Scientist: How does a small helical binder grip a surface where greasy side chains lie among amides and charges? The target is a zinc-ribbon domain-containing protein from Alkaliphilus.

Target sequence: MSLMEKFMNSASKSAKTMGQKSSEMVEVGKLNMSINKKEDLIQERYEEIGKYVYARLKRYEFVSKEEIGHLITELNTLNRDIEELEKHVLNIKKIKYCTDCKLELEEEAAYCPLCGKLIRNG

Starting binder: DRLERLMEAYAELEEFYERQEAGYLELMREARRNGQPRLFREISRQYRRAERNKDIEIVALAQEIAREAQ

Here is the predicted structure of the unmutated complex.
């Protein structure tokens, strides 16, 4: 019996299972794309703050919190939005998860491989 | 024939993401051991983004395989 045949049979079964749950997986994909876009916006806001602060300090000028306050507000909103979207993904995927490390775990895992925390999802 | 190519691509993609995950986890363990919390957070962010991208790509390819296999 060919190793290729065994490998292809395992991959085909996984793909068929994924396909049969396609509406849930499409929703996960949409949520993940939304999270990626918000993460990109967060990086852009970080860059805006960095460029502004650098330009002011290079000219020996002070930077107040109020000058960048709108960027801070946007960052806080984006982070909250991402947390909500991540909760939706977890609810759809129904997987073991270490909340401390934000690490997806295999079903048989008893503990987090990064922090050692005991995982008891039910 | 097309189904065979898709299944080979799926297997290669799974192997690639498994190796990528192992790399991220090792880097995260190292950053934690070395007391580098800022580095740990950045690697963790990159890891979570890689996992989201994996879900997007795997779903698309799995749907293609399922359609081809019927």

Colleague: It has to cover the greasy patches without stranding polar groups. All structures and effects here are predicted, and none is measured. Substitutions are always in the binder, and each step is compared with the reference, the best design so far.

Scientist: How does M7G+E51Y+N53S+A62L affect the favourability of binding?

Colleague: It is predicted to go down. On the second helix, Y51 hydrogen-bonds to target E104, replacing a like-charge pairing, and L62 adds contact with target S14. But G7, on the first helix, gives up packing on target M8 and S12, and S53 loses the hydrogen bond to target N36. Those losses may outweigh the gains.

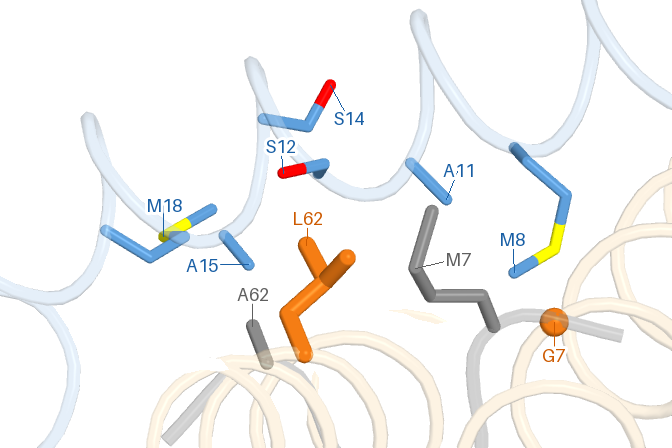
A62L and M7G near target M8, S12, S14, A15 and M18, with old side chains gray, new ones orange and target residues blue. Throughout, dashed lines are the polar contacts of just the one model drawn; the text goes by what most predictions agree on, which may be fewer bonds.

Scientist: Does the L25Y+R52H+D55E+A62F variant lose affinity?

Colleague: Yes, a great deal in the prediction, and no reliable pose emerges. In the reference, binder R52 lies against target N32 and I35, hydrogen-bonds to N36 and forms a salt bridge with E39. Histidine, shorter and mostly neutral, probably cannot do all that.

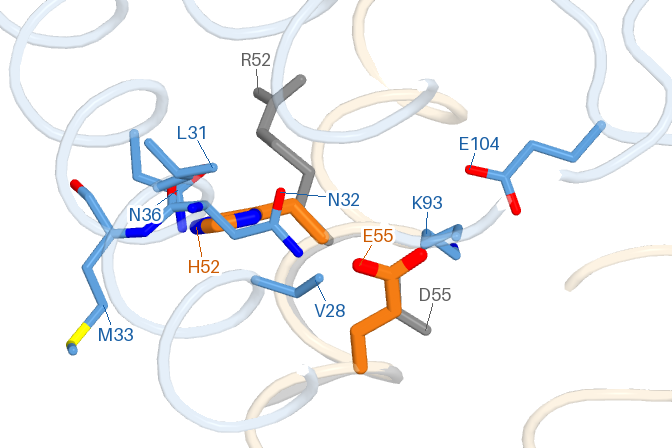
R52H and D55E laid onto the earlier pose, near target N32, N36, K93 and E104.

Scientist: Claim: M7F+R49H+R52H+A66Q and the reference bind about equally. True or false?

Colleague: False; predicted binding is far worse, with no dependable placement. Binder R49 normally pairs with target E39 and D40, so replacing both arginines plausibly leaves that acidic patch poorly compensated.

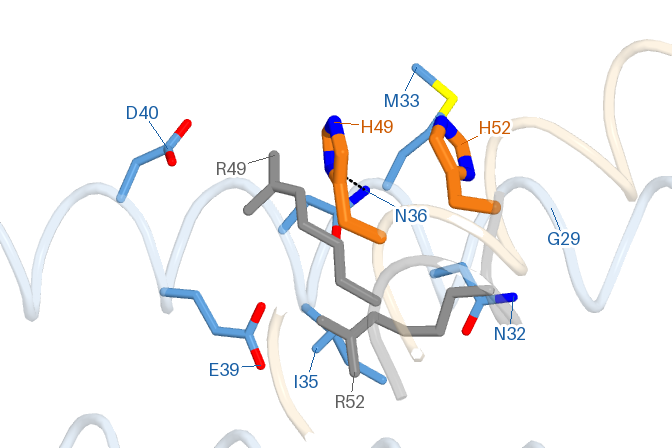
R52H and R49H near target N36, E39 and D40.

Scientist: Assess whether Y10F+L25F+R45W+R48Y damages binding.

Colleague: It does, severely, in the model, which cannot settle on a complex. Binder R45 loses the charge that paired with target E39, and a rigid ring replaces L25 where it rested on target loop residues L103 and L114. Either could matter.

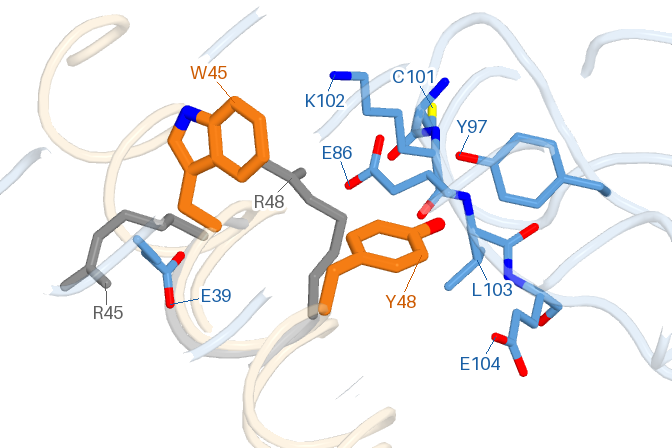
R48Y and R45W laid onto the earlier pose, near target E39, E86 and K102.

Scientist: With R38D+D55E+V59F+E64L, is binding tightened or loosened?

Colleague: Greatly loosened, by the look of the prediction, and the pose is uncertain. Binder positions 38 and 64 had no lasting contacts, and E55 keeps the charge that paired with target K93. V59 sat against target M25, where phenylalanine may be too bulky.

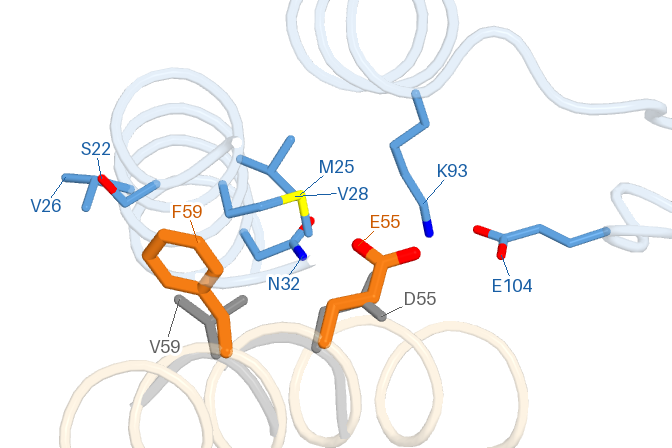
D55E and V59F laid onto the earlier pose, near target M25, V26 and K93.

Scientist: What does E14F+E51Q+D55E+A62M do to the favourability of binding?

Colleague: It goes up sharply in the prediction, making this the reference. Binder F14 packs against target S10 and K13, where glutamate had no stable contact. Q51 removes a negative charge beside target E104. The longer E55 keeps the salt bridge to target K93, reaches M18 and V28, and hydrogen-bonds to N32. M62 trades target A15 and M18 for F7. No single substitution can take the credit; D55E also appeared in two much weaker variants.

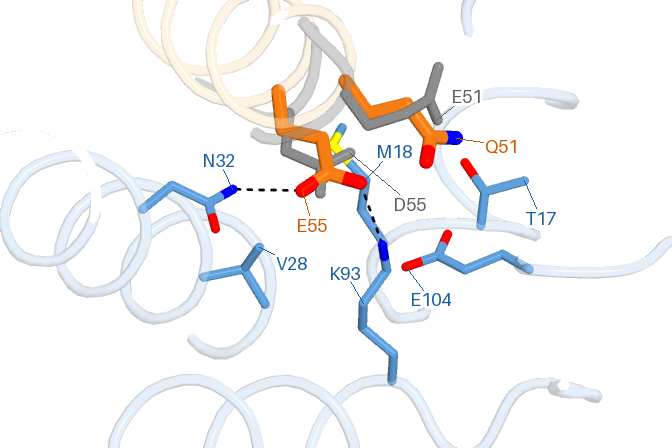
D55E and E51Q near target M18, V28, N32, K93 and E104.

Scientist: Does L25F+S44Y+R52M+N53M cost affinity?

Colleague: Yes, the computed loss is large, and no trustworthy pose remains. Methionines at binder positions 52 and 53 offer greasy length, but cannot replace the hydrogen bonds to target N36 or the salt bridge to E39.

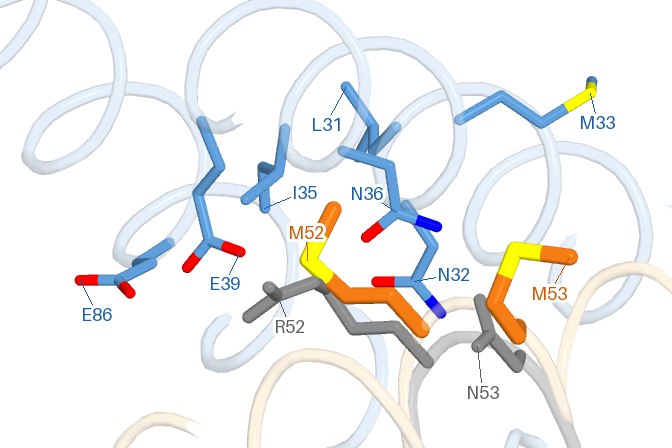
R52M and N53M laid onto the earlier pose, near target N32, N36 and E39.

Scientist: True or false: E18A+I56M+Q63L+I65Y binds about as well as the reference.

Colleague: False; it is expected to bind far worse. Binder A18 loses the salt bridge to target K13. I56 nestled against target G29, N32 and M33, whereas M56 only grazes N36, and Y65 gives up isoleucine's contact with target F7. Binder L6 picks up F7, apparently too little compensation.

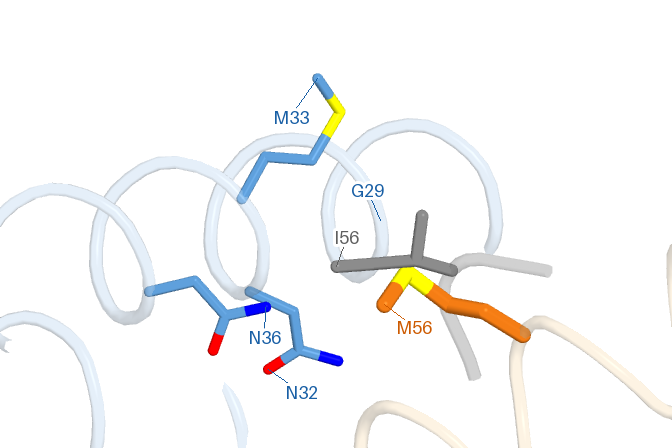
I56M near target G29, N32, M33 and N36.

Scientist: Does L25F+R29L+R52D+I56M damage binding?

Colleague: It does; predicted binding suffers badly, and the binder sits differently. Its F25 moves from target L103 to V89, L90 and K93, and its L29 also meets L90. Binder D52 and M56 have no lasting contacts. An aspartate facing target E39 would be repelled, which may encourage the move.

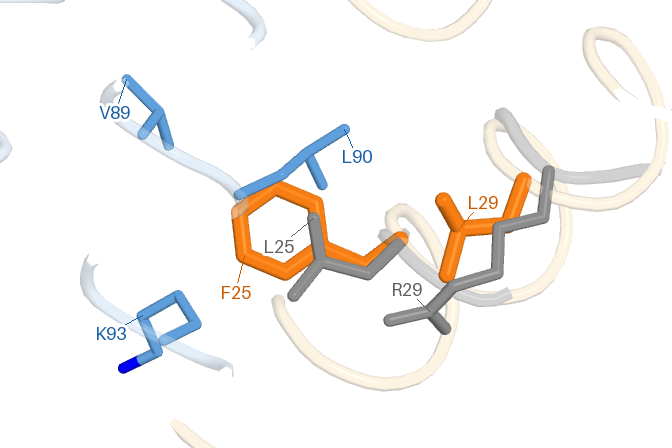
L25F and R29L with the old binder laid onto the new pose, near target V89, L90 and K93.

Scientist: Does E4R+Y10L+F14I+E55K tighten or loosen binding?

Colleague: It loosens it greatly in the model, leaving the placement unresolved. Binder K55 would put a positive charge beside target K93. Leucine also cannot keep binder Y10's hydrogen bond to target S14, and may not match its packing on F7, S10 and A11.

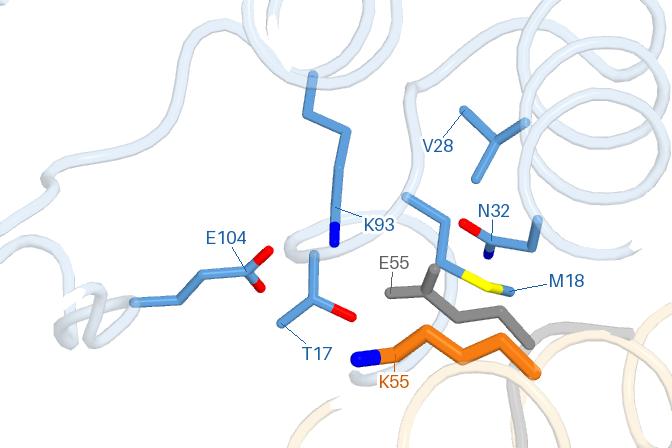
E55K laid onto the earlier pose, near target N32, K93 and E104.

Scientist: How is the favourability of binding affected by R29Y+N53D+E55R+M62G?

Colleague: It is predicted to fall steeply, without a credible pose. Binder position 55 again turns positive beside target K93, G62 has no side chain to cover target F7, and D53 adds a charge where a neutral amide bonded to target N36.

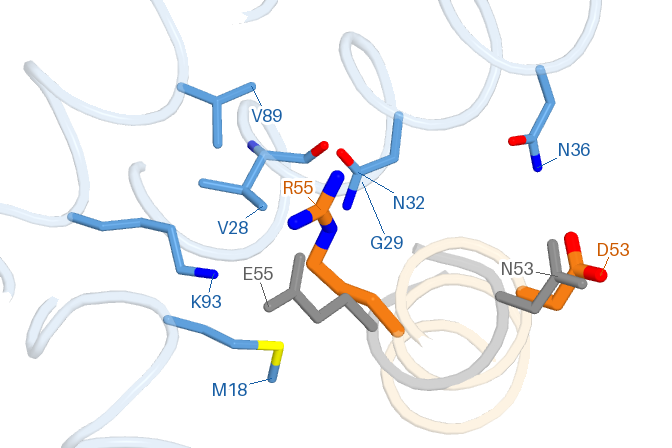
E55R and N53D laid onto the earlier pose, near target N32, N36 and K93.

Scientist: Does the E8Q+A11V+F14H+R45A variant lose affinity?

Colleague: No, it gains predicted affinity and becomes the reference. Binder Q8 stays against target L3, while the larger V11 keeps K6 and adds F7. H14 gives up packing on target K13 but hydrogen-bonds to S14 and the backbone of S10, suggesting that a polar ring suits these serines. The gain comes despite losing binder R45's salt bridge to target E39 and binder E55's contact with target V28.

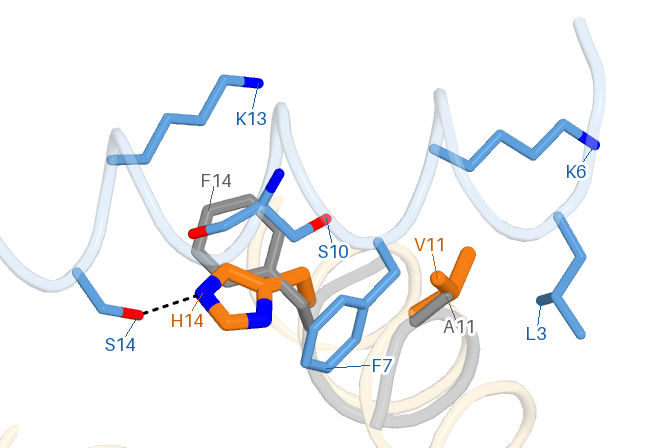
A11V and F14H near target K6, F7, S10, K13 and S14.

Scientist: Claim: E4Y+F40E+N53Q+I56V and the reference bind about equally. Is that true?

Colleague: No, modelled binding is far worse. Binder Y4, Q53 and V56 keep their predecessors' partners. But binder F40 covered target C101 and L114, and glutamate abandons both. Binder R29 also leaves target L114, and binder I58 leaves target M18. Uncovering the greasy loop patch is a likely cause.

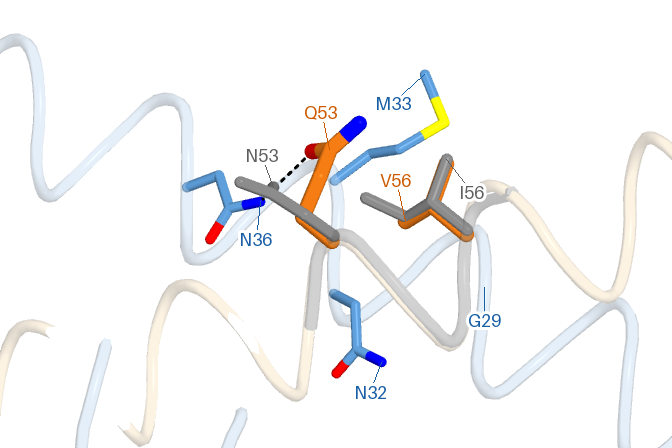
I56V and N53Q near target G29, N32, M33 and N36.

Scientist: Assess whether E4R+Y10L+E15W+R29I harms binding.

Colleague: It does, heavily, in the prediction, with no convincing pose. Binder Y10 again loses its ring and hydroxyl, and isoleucine replaces R29 against target L114. Binder E15 only brushed target K6, so the contacts say little about tryptophan there.

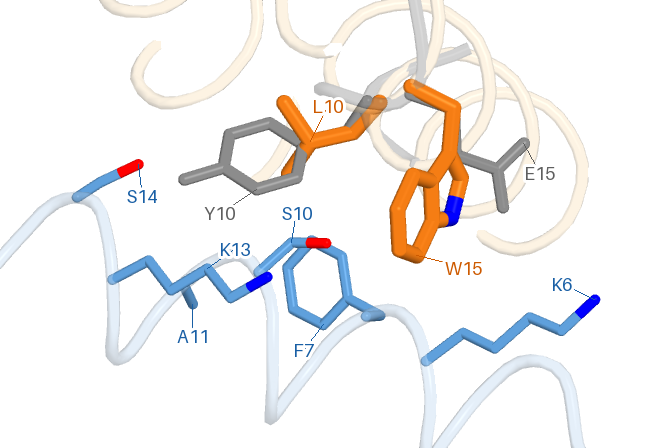
Y10L and E15W laid onto the earlier pose, near target K6, F7, S10 and S14.

Scientist: With M7V+R49S+R52N+V59W, is binding tightened or loosened?

Colleague: Much loosened, as computed, and no clear arrangement appears. Short, neutral residues at binder positions 49 and 52 cannot form salt bridges to target E39 and D40. Binder V7 has less reach than methionine across target L3, M4 and F7, and binder W59 may crowd target M25 and V26.

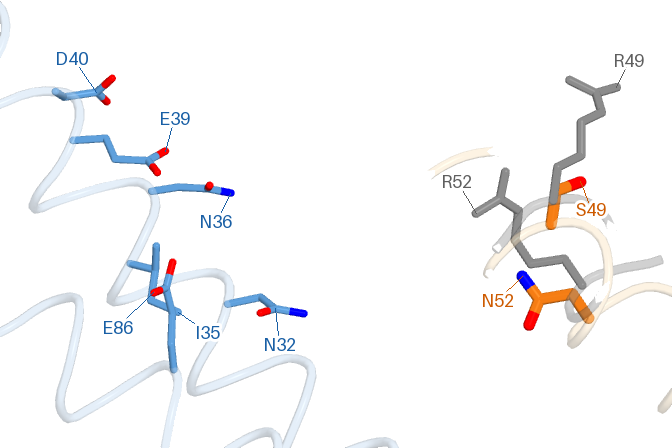
R52N and R49S near target N36, E39 and D40.

Scientist: And how does Y10F+E15M+R49E+R52Q affect the favourability of binding?

Colleague: It drops a long way in the prediction, with the pose in doubt. Binder E49 would face acidic target E39 and D40, Q52 has no charge to offset it, and F10 lacks the hydroxyl that bonded to target S14.

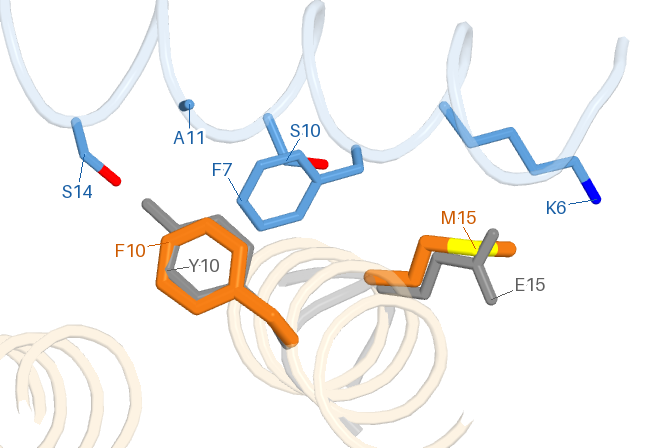
Y10F and E15M laid onto the earlier pose, near target F7, S10, A11 and S14.

Scientist: Which design is best overall?

Colleague: The one carrying E14F+E51Q+D55E+A62M followed by E8Q+A11V+F14H+R45A. It is predicted to bind far better than the start, with a confidently modelled interface.

Final binder: DRLERLMQAYVELHEFYERQEAGYLELMREARRNGQPRLFREISAQYRRAQRNKEIEIVALMQEIAREAQ

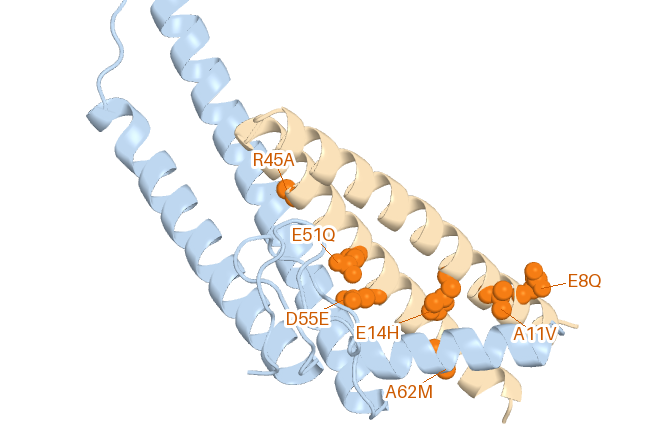
The whole final complex, with the target pale blue, the binder pale orange and side chains that differ from the start as orange spheres.

Scientist: So what does this target want from a binder?

Colleague: The predictions favor arginines at binder positions 49 and 52 facing the target's acidic patch at E39 and D40, an amide at 53 for target N36, and glutamates at 55 and 18 for target K93 and K13. They favor a neutral residue at 51, near target E104.

Binder M7, V11, M62 and I65 supply nonpolar cover for target F7, while binder Y10 and H14 offer rings that can hydrogen-bond to the nearby serines. Compact, branched residues at binder positions 56 and 59 suit the target helix from M25 to M33, and binder L25, M28, F40 and Y47 cover the target loop around L103 and L114.

The predictions argue against replacing R52 or Y10, putting a positive charge at 55 or an acid at 40 or 49, and placing bulky rings at 25 or 59. Since substitutions always came in groups, each of these preferences is an inference.